Engineer: The target, a bacterial DUF302 domain-containing protein, has this sequence: MSQFTFAVTSPEGFDATVARVTEALKDEGFGVLTTIDVAATLKAKLGLERSPYIILGACNPQFAHQALEAEPDIGALLPCNVVVREEAEGKVGVLFMDPAAVLGMVANPDVERLGNEVAAKLRRVAEALSA

The starting antibody Fv is: VH: EVQLQQSGPELVQPGASVKISCKTSGYTFINLLIHWVKQSHGKSLEWIGGISTVNGKTSYKQSFKDKATLTVDKSSSTAYMELNSLTSEDSAVYYCATRNFLYWGQGTLVTVSA VL: DILLTQSPAILSVSPGERVSFSCRASQSVDIVLHWFQQRINGSPRLLIEYAKTLASGIPSRFSGSGSGTDFTLTINSVESEDIADYYCQQLKDYPYTFGSGTKLEIK

Here is the predicted structure of the unmutated complex.
Amino acid sequence: MSQFTFAVTSPEGFDATVARVTEALKDEGFGVLTTIDVAATLKAKLGLERSPYIILGACNPQFAHQALEAEPDIGALLPCNVVVREEAEGKVGVLFMDPAAVLGMVANPDVERLGNEVAAKLRRVAEALSA
Amino acid sequence: EVQLQQSGPELVQPGASVKISCKTSGYTFINLLIHWVKQSHGKSLEWIGGISTVNGKTSYKQSFKDKATLTVDKSSSTAYMELNSLTSEDSAVYYCATRNFLYWGQGTLVTVSA
Amino acid sequence: DILLTQSPAILSVSPGERVSFSCRASQSVDIVLHWFQQRINGSPRLLIEYAKTLASGIPSRFSGSGSGTDFTLTINSVESEDIADYYCQQLKDYPYTFGSGTKLEIK
Repeated sequence: MSQFTFAVTSPEGFDATVARVTEALKDEGFGVLTTIDVAATLKAKLGLERSPYIILGACNPQFAHQALEAEPDIGALLPCNVVVREEAEGKVGVLFMDPAAVLGMVANPDVERLGNEVAAKLRRVAEALSA
Repeated sequence: EVQLQQSGPELVQPGASVKISCKTSGYTFINLLIHWVKQSHGKSLEWIGGISTVNGKTSYKQSFKDKATLTVDKSSSTAYMELNSLTSEDSAVYYCATRNFLYWGQGTLVTVSA
Repeated sequence: DILLTQSPAILSVSPGERVSFSCRASQSVDIVLHWFQQRINGSPRLLIEYAKTLASGIPSRFSGSGSGTDFTLTINSVESEDIADYYCQQLKDYPYTFGSGTKLEIK
């Protein structure tokens, strides 16, 4: 497992998991502002076939506002990405950006505190997805 | 992996100042937020404050604002804490820590002799 | 400041026993509560982050639970190397604060 993420395995299929992730994020105050379908994009651009892989750009507006006030350039590290992908054996994984690691690159005390709060929310989302 | 190496033990007189160093090494991408923690004998751990190794931005616990001064030297990846106007109540082991307290230095014993 | 109260101050158990450490916060810290081990003459070592997530390299006999104000660290089968002081820490709000600690002794 990478040092900048945390992950769970979903008991459901890919499409159902995307729907559940979106709902769980919403319950914690995150809206999905962007969606990148990596498998579809690589097929369209390069003709490559691969397993399903989608990137959800999740945003909590109150967190984003406070972070931008504390560190105007932090937008380069936002939004909080959540990946849903098919893995080996047909299992569906959900992978979260770890705010403590990623936002720690900013080395700003106010951002660290905000990152701890976001991490708590994203870990609850992850827990809700595991079975 | 980040390693934090602190300066050695200090024996100092009341009223003096001491400056403790905390050098980072190992895997480190760019920037760290270095925290300092006090542990008096037989007492709990107490957060003193933190400092950015990028730009020196600080945060202090209010009770330490006039006691401790945190600084950094980015070129050597070293953080410093200076304790001023030392009294016997400042005798403690002082730690640096980073990555949200994942990595800790070995501690620096400061003894203020009466 | 958020006060963390740990109880009991000392736990005395035999090897192989299950032991639990309590940490109570004066106000909610959500799940932003971490647990540390400190052996004699050693630095604090992170055991549990965010109430229940085991830190890398920590044995599975350690576990954590709780949210809000009431938290528990558990060792399901104590080993002699677990002789140490155990601290909780909240990182919800500045100033970050630690509990008073619980000393684990092995009979």

Where does it sit?

Analyst: On a largely helical surface. The heavy chain meets the stretch from M105 to N116, while the light chain reaches from P109 to E127, with salt bridges to R123, R124 and E127. H: and L: mark the antibody chains, each numbered sequentially, and unprefixed residues are the target's. All structures and binding effects here are computed, not measured.

Engineer: H:F29, in CDR-H1, has no steady target contact. How does H:F29S rank against the starting design?

Analyst: About level in predicted binding, so the lead stays. The serine packs on M105 and contacts appear nearby, but the salt bridge from L:E49 to R123 disappears. These changes may offset each other.

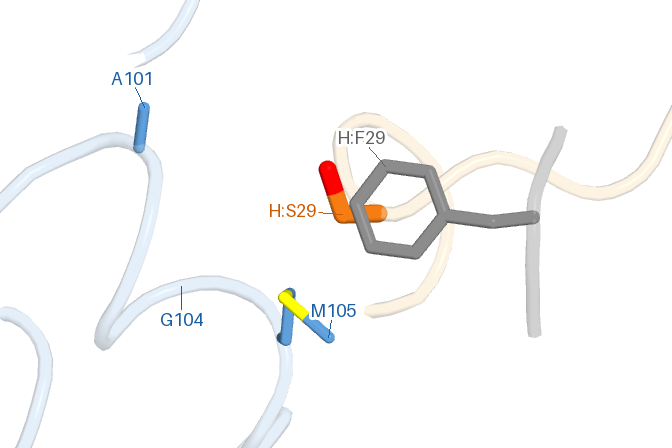
H:F29S near A101, G104 and M105, with the old binder overlaid on the new pose, the old side chain gray, the new one orange and the target blue. The close-ups each come from a single predicted structure, whose polar contacts are dashed; the text counts only contacts that most of the models share.

Engineer: H:T58, in CDR-H2, only grazes P109. Can I order H:T58R without losing binding?

Analyst: Yes, binding is expected to hold steady, though the mutation isn't kept. The arginine finds no lasting partner, so its charge probably contributes little.

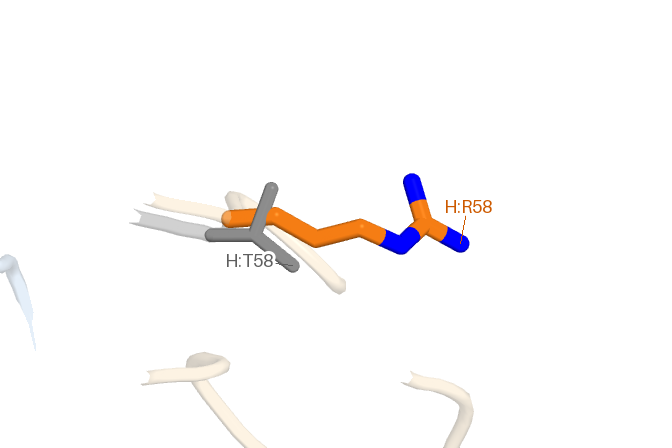
H:T58R, with no target residue close enough to draw.

Engineer: Take H:S52Q/H:T58I/L:Y94P/L:Y96F. Besides H:T58 grazing P109, H:S52 packs on A107 and hydrogen-bonds to its backbone. In CDR-L3, L:Y94 does the same with P109, and L:Y96 hydrogen-bonds to E112. Is this a weaker binder?

Analyst: Yes, it is predicted to be far weaker and is dropped. The design has no reliable pose. Proline might distort CDR-L3, or glutamine might fit poorly beside A107, but no single mutation can be blamed.

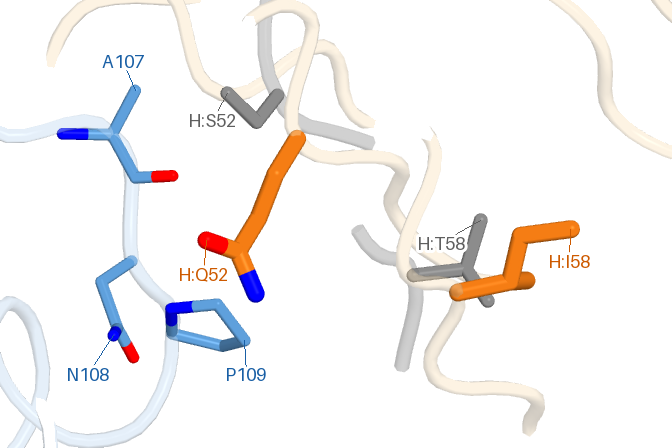
H:S52Q and H:T58I with A107, N108 and P109.

Engineer: Where does L:Y94S rank, replacing that tyrosine on P109?

Analyst: Level with the current lead in the predictions, and it isn't adopted. Serine merely brushes R113, and L:T53 loses its hydrogen bond to R123. The tyrosine's contacts seem dispensable in this background.

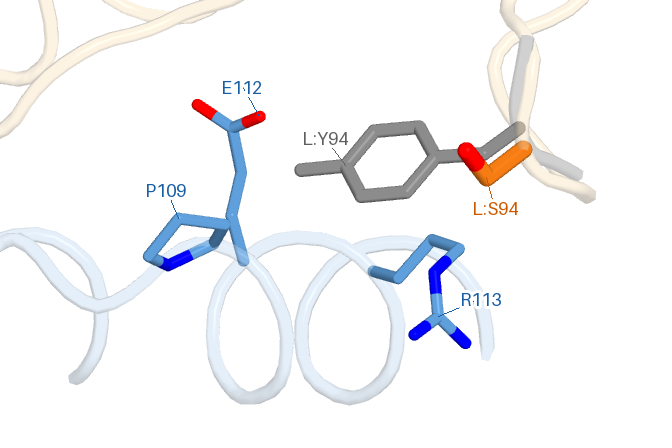
L:Y94S with P109, E112 and R113.

Engineer: Consider L:I31F/L:Y50F/L:Y94F/L:Y96F. L:I31 in CDR-L1 packs on A120, L:Y50 in CDR-L2 on A119 and R123, and the CDR-L3 tyrosines bond to P109 and E112. Can I order it without losing binding?

Analyst: Yes, predicted binding stays about the same, as does the lead. L:F31 adds R124, L:F50 adds A100 and N116, and L:F94 and L:F96 pack on R113. The broader packing may only compensate for losing the tyrosine hydrogen bonds and the L:E49 salt bridge.

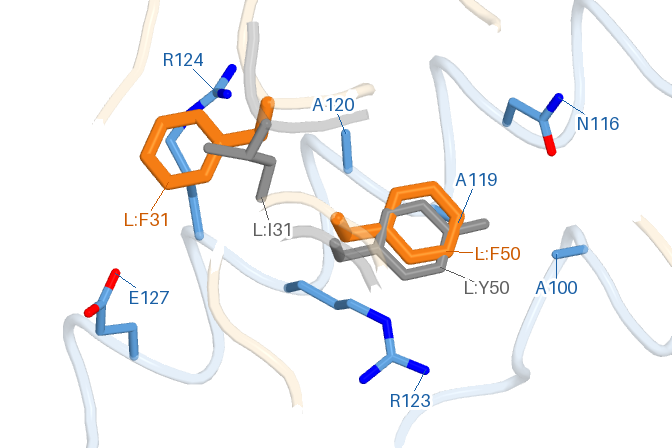
L:Y50F and L:I31F with A100, N116, A119, A120, R123, R124 and E127.

Engineer: H:L33, in CDR-H1, packs on P109 and E112. Does H:L33H weaken binding?

Analyst: Yes, the predicted loss is large, so leucine stays. No dependable pose emerges to explain it. A rigid, polar ring may fit badly where leucine lay.

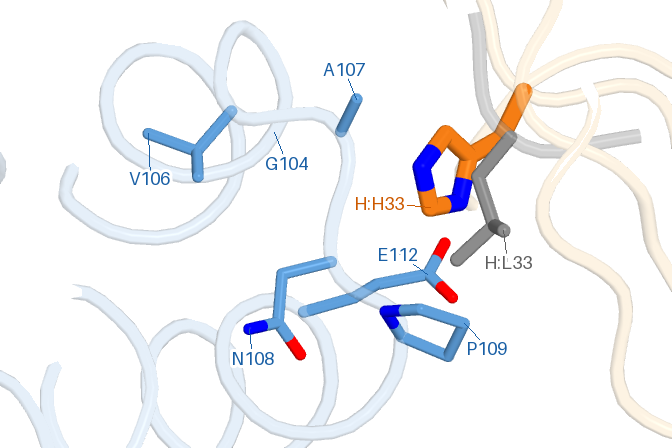
H:L33H with G104, V106, A107, N108, P109 and E112.

Engineer: H:S52 contacts just A107, through packing and a backbone hydrogen bond. How does H:S52W rank?

Analyst: Above the current lead in predicted binding, and it takes over. Tryptophan packs along the V106 to P109 stretch and on E112, with hydrogen bonding to the backbone of G104 and V106. Its broad ring probably covers loop surface that serine cannot reach. Neighbors adjust: H:L33 leaves P109 and H:H35 loses its bond to E112, while L:Y94 bonds to E112 and L:Y96 to N116.

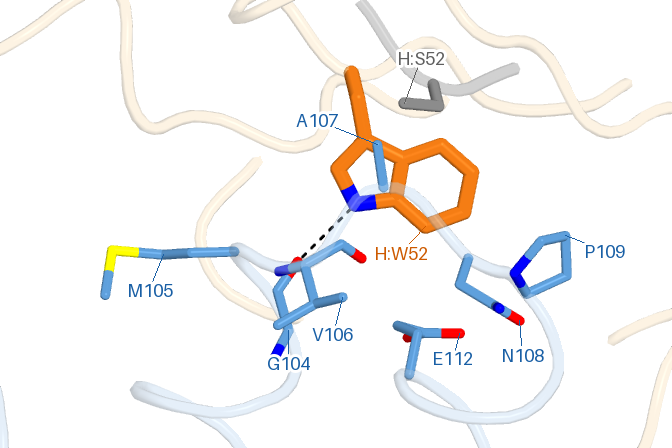
H:S52W with G104 through P109 and E112.

Engineer: Next is H:Y27N/H:L33R/L:Y50F/L:T53V. H:Y27 has no stable contact, H:L33 packs on E112, L:Y50 lies on A119, A120 and R123, and L:T53 skims R123. Can I order this without losing binding?

Analyst: Yes, binding is predicted to improve, and all four mutations enter the lead. H:R33 forms a salt bridge with E112, L:V53 packs on R123, L:F50 keeps the tyrosine's contacts, and H:N27 remains unengaged. H:R99 gains packing on A101 and G104, while H:N100 and L:Y96 lose their bonds to N116. Arginine offers a reach and dependable positive charge that histidine lacks, which plausibly suits E112, but its contribution isn't isolated.

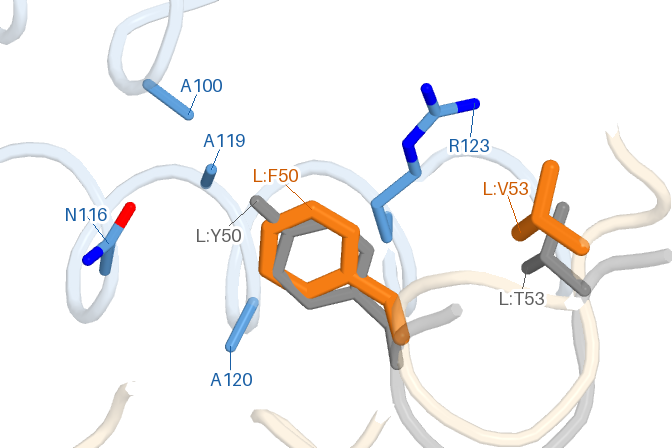
L:Y50F and L:T53V with A100, N116, A119, A120 and R123.

Engineer: H:N55 grazes A107, H:R99 in CDR-H3 packs on A101 and G104, L:D30 pairs with R124, and L:K92 brushes R113 and E117. Does H:N55T/H:R99M/L:D30Q/L:K92F make a weaker binder?

Analyst: Yes, much weaker in the predictions, so it is set aside. H:T55 still grazes A107 and L:F92 packs on E117, but H:M99 only skims Q3 and neutral L:Q30 cannot keep the salt bridge. Either loss could matter, and this design doesn't separate them.

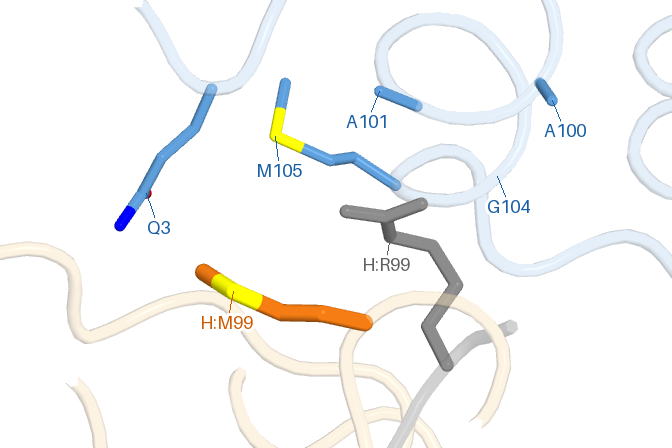
H:R99M with Q3, A100, A101, G104 and M105.

Engineer: L:F50 rests on A119, A120 and R123. Where does L:F50G rank?

Analyst: Below the current lead in predicted binding, so phenylalanine stays. Glycine hardly reaches A120, and the L:D30 salt bridge goes too. Removing the ring probably leaves the small alanines uncovered, which new contacts from the heavy chain don't make up for.

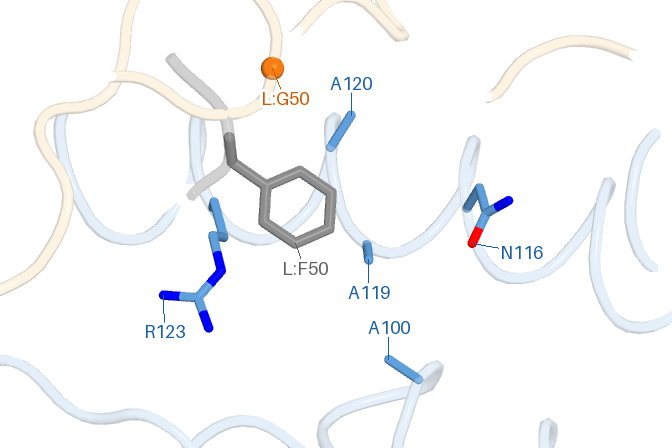
L:F50G with A100, N116, A119, A120 and R123.

Engineer: L:D30, in CDR-L1, forms a salt bridge with R124. Can I order L:D30E without losing binding?

Analyst: No, predicted binding drops, and aspartate is retained. Glutamate keeps the bridge, and only the packing of H:R99 on G104 is lost, so the contacts explain little. The longer, more flexible side chain may be costlier to hold in place.

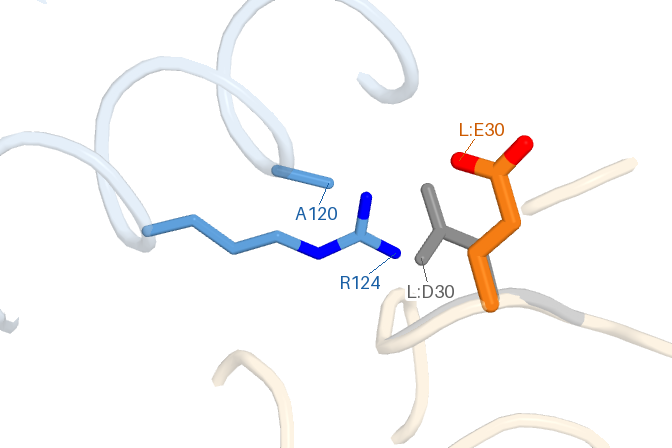
L:D30E with A120 and R124.

Engineer: L:L91, in CDR-L3, hydrogen-bonds to N116 through its own backbone. Does L:L91R weaken binding?

Analyst: No, it is predicted to bind more strongly and becomes the lead. The backbone bond persists, and the arginine adds no direct contact. H:W52 gains M105, and H:R99 moves from A101 and G104 to pack on and hydrogen-bond with Q3. The benefit may be indirect, but its cause is unclear.

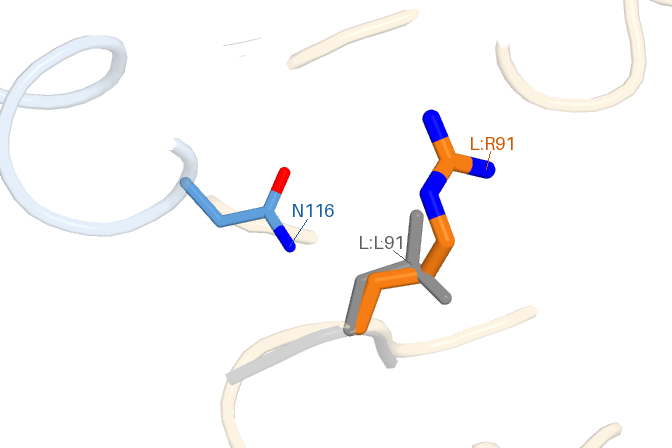
L:L91R with N116.

Engineer: L:F50 now covers A100 as well as A119, A120 and R123. How does L:F50I rank?

Analyst: Far below the current lead in the predictions, and it is discarded. Isoleucine keeps A120 and R123 but loses A100 and A119. Hydrophobicity alone seems insufficient: a flat ring probably spans this patch better than a branched chain. The contacts don't explain why the drop is larger than with glycine.

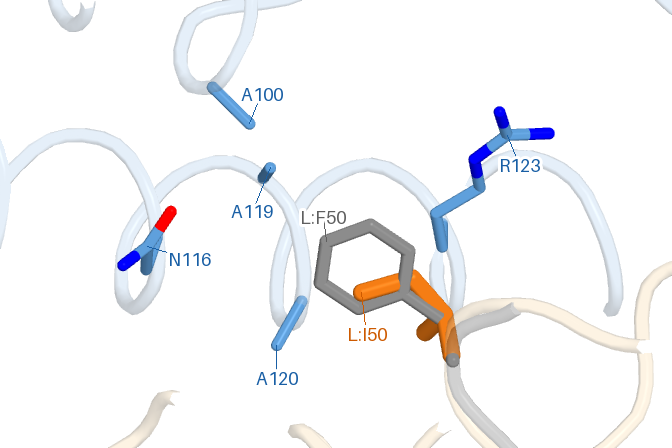
L:F50I with A100, N116, A119, A120 and R123.

Engineer: H:W52 covers M105 through P109 and E112, and bonds to the backbone of G104 and V106. Can I order H:W52T without losing binding?

Analyst: No, binding is expected to fall sharply, so tryptophan remains. Threonine only grazes M105 and V106, without those hydrogen bonds. Like the original serine, it appears too small to cover the loop.

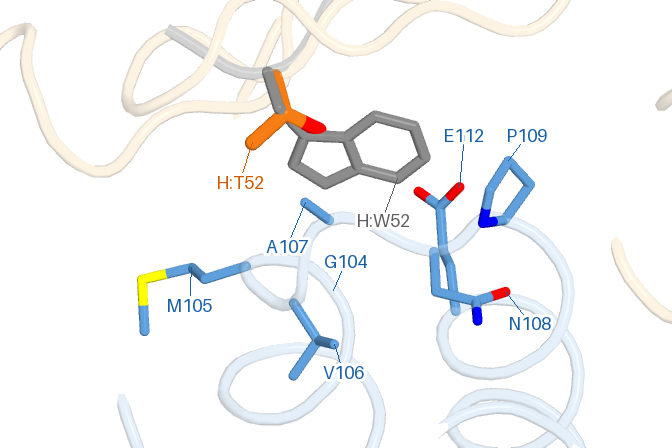
H:W52T with G104 through P109 and E112.

Engineer: H:N27, in CDR-H1, now lightly touches Q3. Does H:N27D make a weaker binder?

Analyst: No, predicted binding is essentially unchanged, and the lead keeps asparagine. Aspartate touches Q3 just as lightly, though H:R99 stops packing there. This peripheral position seems to tolerate the charge.

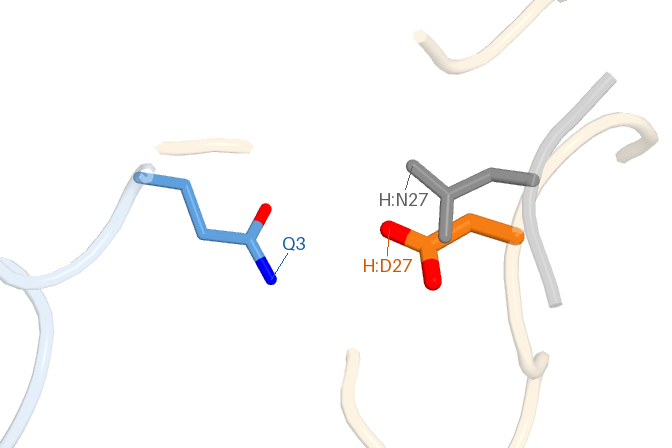
H:N27D with Q3.

Engineer: H:S59 brushes P109, H:R99 packs on and bonds to Q3, L:I31 packs on A120, and the backbone of L:R91 bonds to N116. Where does H:S59R/H:R99V/L:I31T/L:R91Y rank?

Analyst: Far below the current lead in predicted binding, so none is kept. H:R59 packs on P109, H:V99 on G104 and L:Y91 on N116, while L:T31 hydrogen-bonds to R124. But the Q3 contacts go, as do the bonds from H:N100 to A100 and L:Y94 to P109. Replacing H:R99 or the previously helpful L:R91 could contribute, though neither is isolated here.

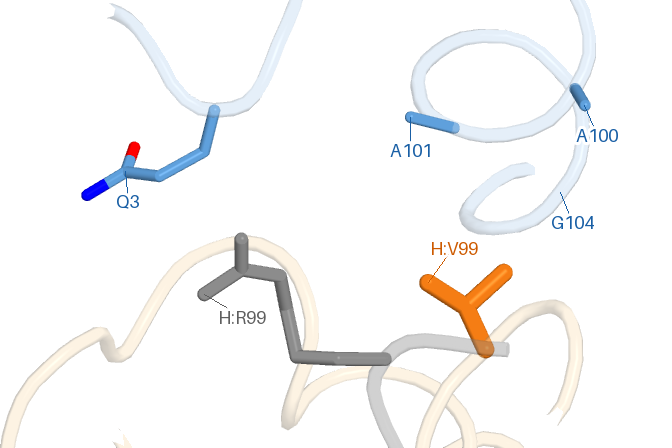
H:R99V with Q3, A100, A101 and G104.

Engineer: Which design is best overall?

Analyst: The one carrying H:Y27N/H:L33R/H:S52W/L:Y50F/L:T53V/L:L91R. It is predicted to bind far better than the start, with a confidently modelled interface. Its sequence is: VH: EVQLQQSGPELVQPGASVKISCKTSGNTFINLRIHWVKQSHGKSLEWIGGIWTVNGKTSYKQSFKDKATLTVDKSSSTAYMELNSLTSEDSAVYYCATRNFLYWGQGTLVTVSA VL: DILLTQSPAILSVSPGERVSFSCRASQSVDIVLHWFQQRINGSPRLLIEFAKVLASGIPSRFSGSGSGTDFTLTINSVESEDIADYYCQQRKDYPYTFGSGTKLEIK

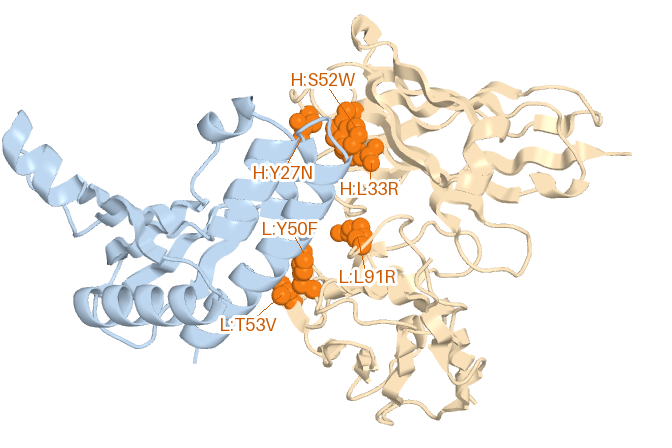
The final complex, with the target pale blue, the binder pale orange and side chains that differ from the start as orange spheres.

Engineer: What does this target want from a binder?

Analyst: Above all, the predictions favor two aromatic anchors: tryptophan at H:52 across G104 to P109, and a flat ring at L:50 over A119, A120 and R123. Around them, they favor the short aspartate at L:30 facing R124, and arginine at L:91, for reasons that remain uncertain. Arginine at H:33 opposite E112, valine at L:53 against R123 and arginine at H:99 near Q3 also belong to the best design, though their support comes only from combined mutations. L:E49, L:K52 and L:D93 complete the charge pairing with R123, E127 and R113.

The predictions argue against shrinking either anchor, putting isoleucine at L:50 or histidine at H:33, or lengthening L:D30 to glutamate. The single mutations tried at H:27, H:29, H:58 and L:94 make little predicted difference, and extra contacts alone are no guarantee of a better design.